# Design review: a nanobody against holo-[acyl-carrier-protein] synthase

Target, holo-[acyl-carrier-protein] synthase from Micrococcales: MIRGIGIDVVNIERFAETIRRTPALVGRLFTAKESEGLTARSLAARFAAKEALAKALGAPGGLAWHDAVIEGGRGEPPVIRLTGTCADRAAQLGATRWHVSLTHDEPVAQAVVILEG

Starting nanobody: QVQLVESGGGLVQAGGSLRLSCAASERSPDTKTMGWFRQAPGKEREFVAAINWSNGSTDYADSVKGRFTISRDNNKNTISLQMNSLKPEDTAVYYCAATSALMGASEPELYYHWGQGTQVTVSS

The two are predicted to dock like this:
């Protein structure tokens, strides 16, 4: 049973400008492993994934960025790992599995998240 | 272009109350969260409260939880901050801000639009 769905669209240039102006923001939004070696375009897609997750969880407020980690990439499908605030909220919704898909086509990156349970 | 204008600041005795308002000139389609930050002289700007524009969910800094209440009026493109049981430590310039982020609304660098601020002074 679908417990939540979220989609988000991120303007790549706007996101790139934001992290260029404040490079420390990358570490606040992503773990070091999560962001290592990624372009601004790839980070924008992963930012969109975390925002899509927030929507799928019902945008409850108080969700932590590092509690939703996007894994995979070069040659592997992306997966999203939930811990802490995000996992707790997913459990409240009765979700036991989740799926993420990322894409980009200039000027935007997009992500969708589906919660099942 | 979104412009944010704060009002309602002033001088109040400790234990008193104030209500701040923030009017947005228009609602940007990108705005998902609005919030309040504050900055005391010589200190960094700190998160106070945030509200999700669509569903009304809120988040608060621990130092204000139970004393401050953020609210919204979607029809007037405004948010408000009701501040009760004020302490001298609450003295600061209070800023309204808007962001497209839903997660971690306490991160000031994610906020795209900022007001000019309104002074709140709490005397003992």
């Amino acid at each position: 049973m679908i417990r939540g769905i979220g989609i988000d669209v991120v303007n790549i240039e706007r996101f790139a400008e934001t992290i260029r102006r404040t490079p420390a923001l990358v570490g606040r939004l992503f773990t070091a492993k999560e962001s290592e070696g990624l372009t601004a375009r790839s980070l924008a897609a992963r930012f969109a994934a975390k925002e899509a997750l927030a929507k799928a969880l019902g945008a409850p407020g108080g969700l932590a960025w590092h509690d939703a980690v996007i894994e995979g990439g070069r040659g592997e499908p992306p997966v999203i790992r939930l811990t802490g605030t995000c996992a707790d909220r997913a459990a409240q919704l009765g979700a036991t599995r989740w799926h993420v898909s990322l894409t980009h086509d200039e000027p935007v990156a997009q992500a969708v998240v589906i919660l099942e349970g | 272009q979104v412009q944010l204008v704060e009002s309602g600041g002033g001088l109040v005795q400790a234990g008193g109350s104030l209500r701040l308002s923030c009017a947005a000139s228009e609602r940007s389609p990108d705005t998902k969260t609005m919030g309040w930050f504050r900055q005391a002289p010589g200190k960094e700007r700190e998160f106070v409260a945030a509200i999700n524009w669509s569903n009304g969910s809120t988040d608060y800094a621990d130092s204000v939880k139970g004393r401050f209440t953020i609210s919204r009026d979607n029809n007037k493109n405004t948010i408000s901050l009701q501040m009760n049981s004020l302490k001298p430590e609450d003295t600061a310039v209070y800023y309204c801000a808007a962001t497209s982020a839903l997660m971690g609304a306490s991160e000031p660098e994610l906020y795209y639009h900022w007001g000019q601020g309104t002074q709140v002074t709490v005397s003992s």

The site on the target combines a helical face with a loop running from G58 to A64. The helices present hydrophobic residues, including L25, L29, F47 and W65, alongside charged R14, R28, E51 and K55. The nanobody meets the loop with CDR2 and the helices mainly with CDR3. Residues are numbered sequentially along each chain, not by an antibody scheme. All structures and binding outcomes here are computed predictions, not assay results.

## Step 1: S57A

Binder S57, in CDR2, hydrogen-bonds to the backbone of target A59 and rests against P60. The replacement under evaluation is S57A, and the result is a tighter predicted binder than the starting design.

Alanine keeps the P60 contact but gives up the hydrogen bond, and binder M103 loses its backbone bond to target W65. A small nonpolar group may suit the proline ring better than a hydroxyl does. S57A is carried forward.

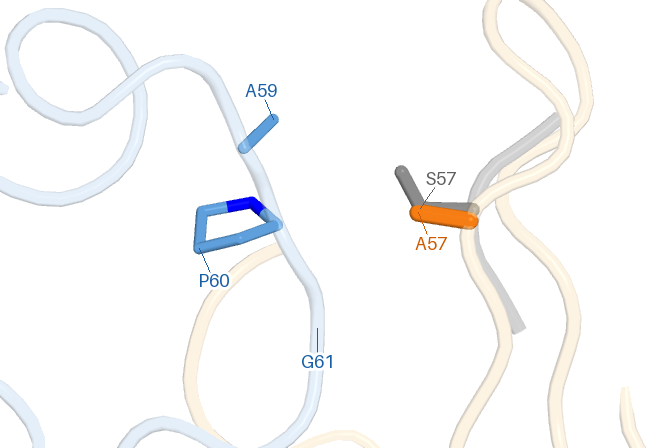
S57A beside target A59, P60 and G61, with the old side chain gray, the new one orange and target residues blue. These views use one predicted model apiece and draw its polar contacts as dashes; a bond that most other predictions lack is treated as absent in the text.

## Step 2: A57M

Binder A57 touches target P60. As long as A57M is included, the nanobody is expected to underperform the best design so far.

Methionine finds no partner beyond P60, while binder M103 loses contact with target A64. The longer, flexible chain probably costs more to accommodate than it returns. Alanine stays.

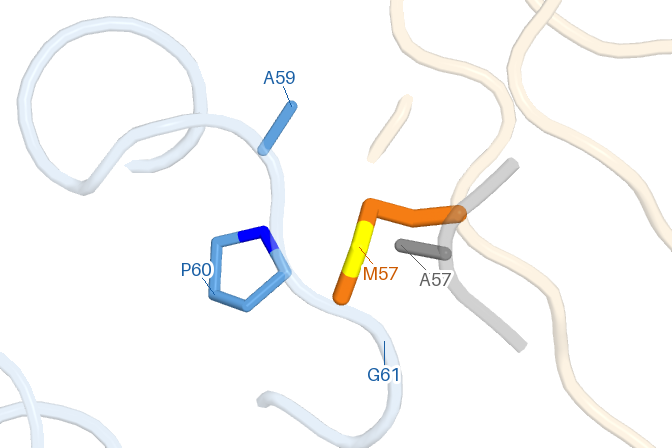
A57M with target A59, P60 and G61.

## Step 3: L102D

Binder L102, in CDR3, lies against target K55 and hydrogen-bonds through its backbone to E51. By the model's reckoning, the L102D variant binds about as well as the best design so far.

Aspartate preserves those contacts, touches target A59 and forms a salt bridge with K55, but it also brings negative charge close to E51. Elsewhere, binder D30 pairs with target R14. Attraction and repulsion may roughly cancel, and leucine is retained.

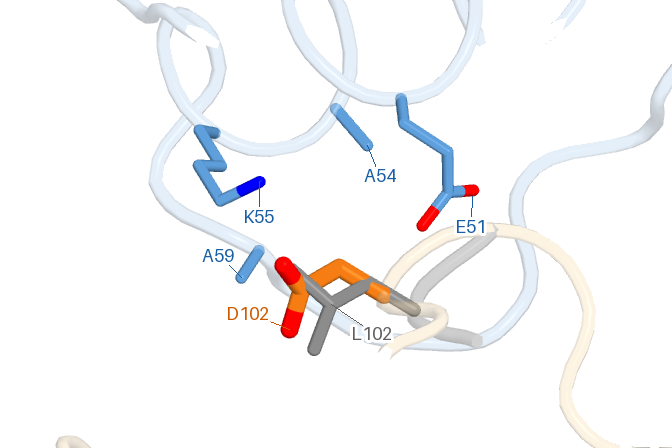
L102D with target E51, A54, K55 and A59.

## Step 4: L110W

Binder L110 sits against the aromatic rings of target F47 and W65. Consider L110W: relative to the best design so far, predicted affinity is lowered.

Tryptophan reaches target F15, T18, L25, L29 and F47 but leaves W65, and binder E107 no longer lies against target R28. New contacts from binder K32 to target D8 and binder L102 to target A54 do not compensate. The large ring probably fits poorly despite touching more surface. Leucine stays.

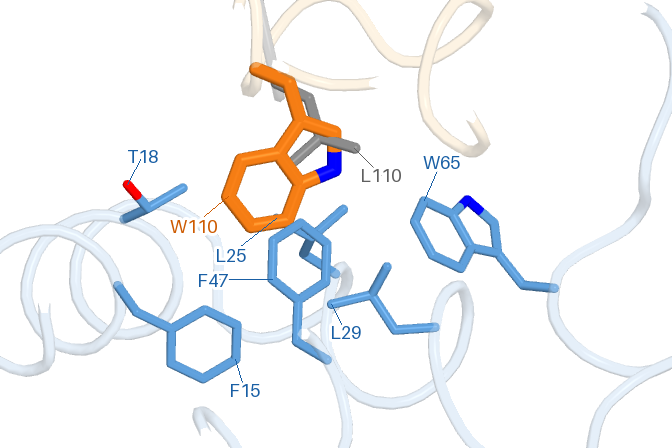
L110W with target F15, T18, L25, L29, F47 and W65.

## Step 5: Y112R

Binder Y112, late in CDR3, leans on target R14. Here it is Y112R that is evaluated, and the resulting nanobody is predicted to bind more tightly than the best design so far.

Arginine also lies against R14, despite their like charges, and binder D59 gains a hydrogen bond to the backbone of target G62. Arginine side chains can stack, but the local contacts do not clearly explain the gain. Y112R is carried forward.

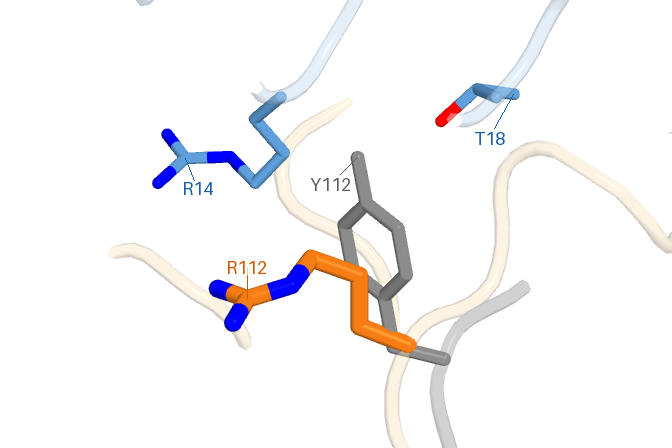
Y112R with target R14 and T18.

## Step 6: R112Q

Binder R112 now sits alongside target R14. With R112Q included, predicted binding closely tracks the best design so far.

Glutamine makes no lasting target contact, and the bond from binder D59 to target G62 disappears. Neither contact seems essential, so the previous gain may owe something to removing tyrosine. Arginine is retained.

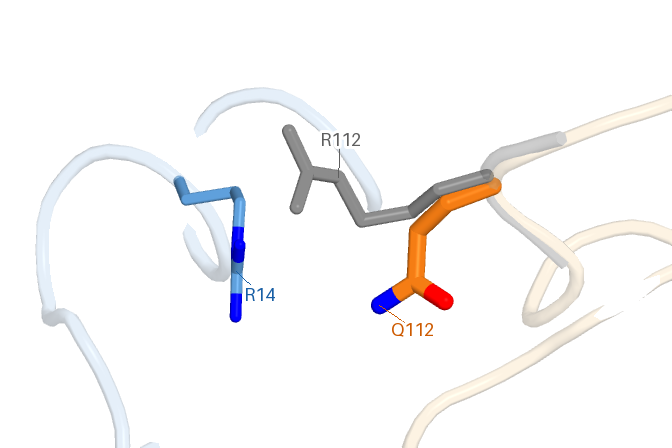
R112Q with target R14.

## Step 7: E107D

Binder E107, in CDR3, lies along target R28 and forms a salt bridge with it. The model rates the E107D variant a far weaker binder than the best design so far.

Aspartate, shorter by a methylene, keeps the salt bridge but loses the packing. Binder L110 trades target F47 for L25, and binder K32 pairs with target D8. Charge alone appears insufficient: glutamate's reach may let CDR3 hold R28 while staying seated on the hydrophobic patch. Glutamate stays.

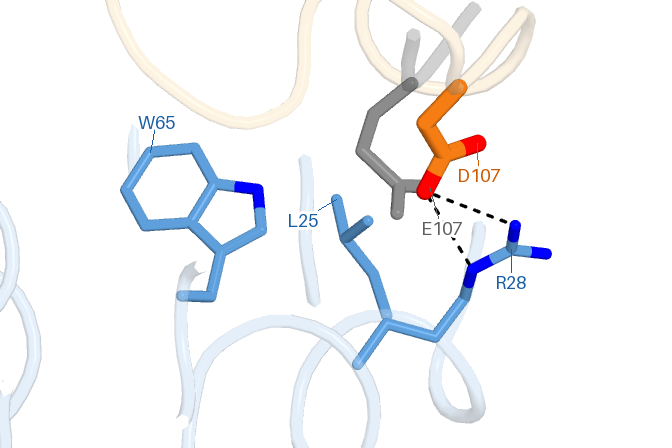
E107D with target L25, R28 and W65.

## Step 8: L102R

Binder L102 still contacts target K55, with its backbone bonded to E51. Consider L102R: computed affinity is essentially level with that of the best design so far.

Arginine maintains both interactions while placing positive charge near K55. Since leucine, aspartate and arginine fare alike, their shared backbone bond probably matters more than the side chain. Leucine is retained.

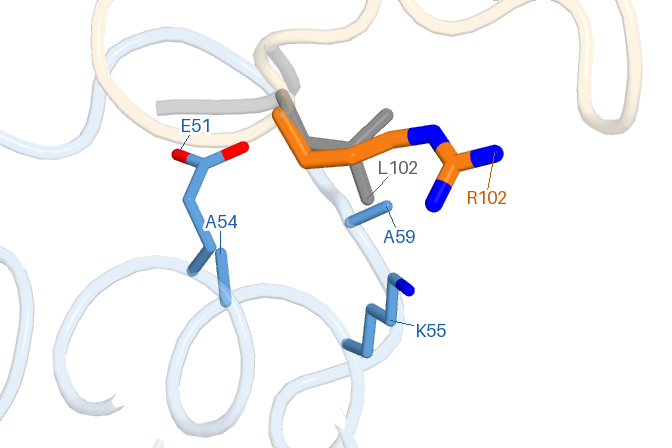
L102R with target E51, A54, K55 and A59.

## Step 9: R112E

Binder R112 contacts the similarly charged target R14. This step evaluates the charge reversal R112E, which yields a looser predicted binder than the best design so far.

Glutamate forms no salt bridge with R14 or any other stable target contact, and binder D59 loses its bond to target G62. Glutamine loses the same contacts without penalty, which suggests that negative charge is the liability, although the contacts do not show why. Arginine stays.

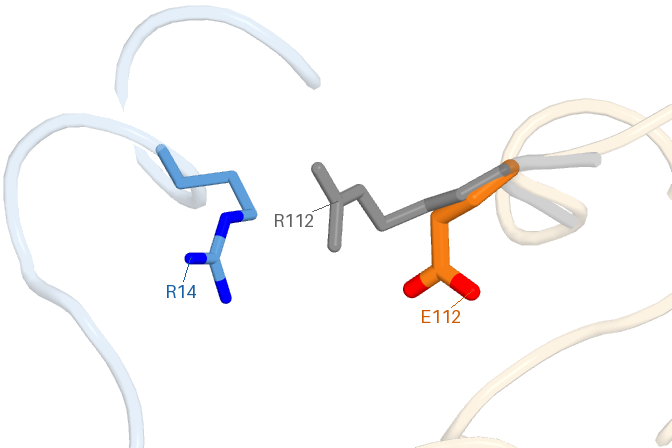
R112E with target R14.

## Step 10: N55M

Binder N55, in CDR2, hydrogen-bonds to the backbone of target G58 and A59. As long as it carries N55M, the nanobody is expected to bind less well than the best design so far.

Methionine only grazes those residues, and binder D59 lets go of target G62, although binder N52 and L102 gain contacts with target A59. The exposed loop backbone likely needs a polar partner, a role methionine fills poorly. Asparagine stays.

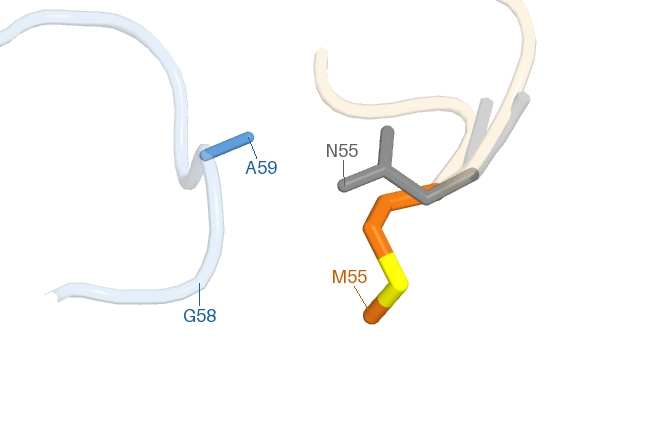
N55M with target G58 and A59.

## Step 11: N55S

N55S puts a short hydroxyl side chain in place of the binder amide that bonds to target G58 and A59. By the model's reckoning, this variant is a weaker binder than the best design so far.

Serine bonds to A59 but not G58, and binder D59 again loses target G62. Polarity alone seems inadequate, with asparagine's length and amide geometry probably needed to span the loop. Asparagine is retained.

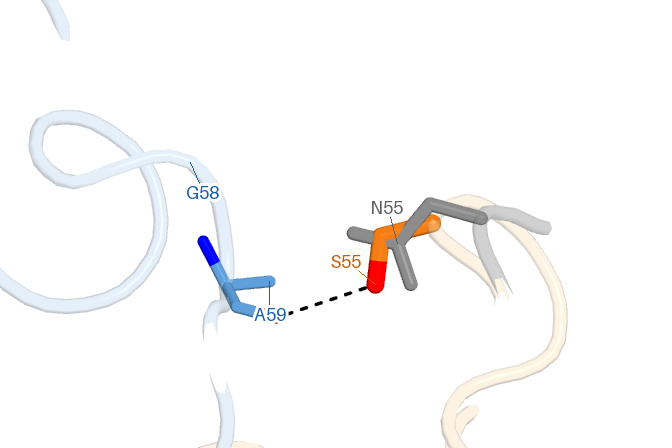
N55S with target G58 and A59.

## Step 12: L110H

Binder L110 makes hydrophobic contact with target F47 and W65. Consider L110H: predicted affinity falls far below that of the best design so far.

Histidine keeps W65 but loses F47. Binder E107 and R112 lose their packing against target R28 and R14, respectively, though binder D30, D59 and E109 gain contacts. A polar ring is probably costly to bury here. Together with the tryptophan result, this suggests a preference for an aliphatic chain that meets both aromatics. Leucine stays.

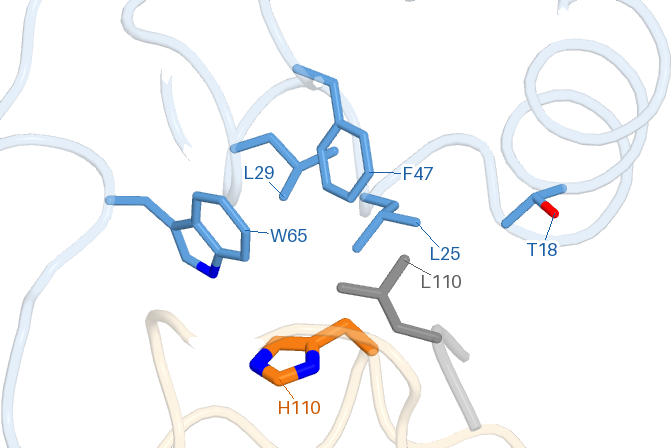
L110H with target T18, L25, L29, F47 and W65.

## Step 13: E109G

Binder E109 touches target T22 and L25 and forms a salt bridge with R28. It is E109G, removing the side chain entirely, that is evaluated, and the result is a tighter predicted binder than the best design so far.

Glycine merely brushes the target, and binder D59 loses its bond to target G62. However, binder L110 gains contact with target L25, and the backbones of binder M103 and G104 bond to target L63 and W65, respectively. Less bulk or greater backbone freedom may let CDR3 settle more closely. E109G is carried forward.

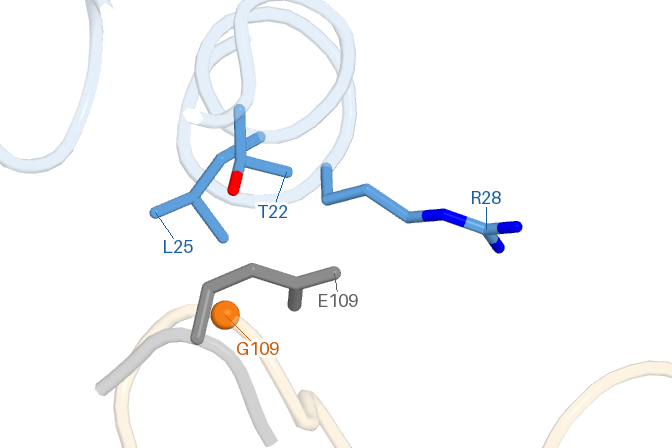
E109G with target T22, L25 and R28.

## Step 14: N52H

Binder N52, in CDR2, only skims target A59. With N52H included, the nanobody is expected to bind about as well as the best design so far.

Histidine makes fuller contact with A59, but this apparently contributes little. Asparagine is retained.

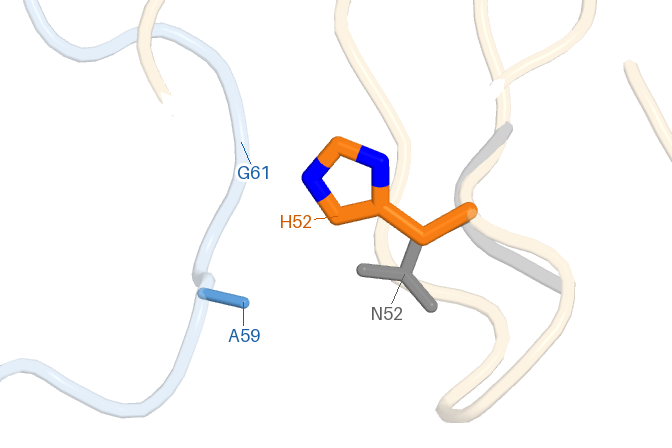
N52H with target A59 and G61.

## Step 15: M103I

Binder M103 nestles among target K50, A54, L63 and W65, and its backbone bonds to E51 and L63. The model judges the M103I variant a weaker binder than the best design so far.

Isoleucine gains packing with target L29, F47 and E51 but loses A54 and L63. Binder G104 and L110 both lose target W65, and binder R112 stops packing against target R14, while binder D59 regains its bond to target G62. Branching near the backbone may shift CDR3 in a way that flexible methionine avoids. Methionine stays.

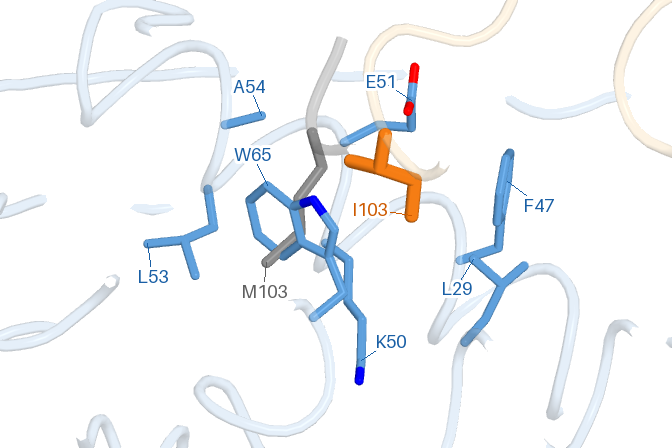
M103I with target L29, F47, K50, E51, L53, A54 and W65.

## The resulting design and what the target favors

The best design overall combines S57A, E109G and Y112R. It is predicted to bind far better than the starting nanobody, and its interface is modelled with confidence.

Final sequence: QVQLVESGGGLVQAGGSLRLSCAASERSPDTKTMGWFRQAPGKEREFVAAINWSNGATDYADSVKGRFTISRDNNKNTISLQMNSLKPEDTAVYYCAATSALMGASEPGLYRHWGQGTQVTVSS

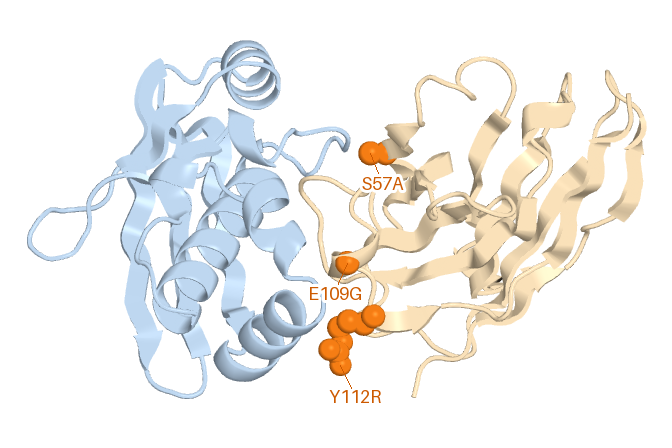
The final complex, with the target pale blue, the binder pale orange and the side chains that differ from the start as orange spheres.

The predictions favor an interface carried by binder M103, E107 and L110 in CDR3, together with N55 in CDR2. Position 103 does best with a flexible, unbranched hydrophobic chain, and 110 with leucine against target F47 and W65. Position 107 favors the full length of glutamate at target R28, and 55 an amide that bonds to the backbone of target G58 and A59.

Around these anchors, the predictions prefer small residues: alanine at binder position 57 and glycine at 109. Position 112 accepts arginine or glutamine, 102 tolerates either charge, and 52 tolerates histidine. They weigh most heavily against shortening E107 or placing histidine at 110, and also against tryptophan at 110, isoleucine at 103, glutamate at 112, methionine at 57, and methionine or serine at 55. Added contacts or salt bridges do not reliably raise predicted affinity, especially when the anchors lose their own packing.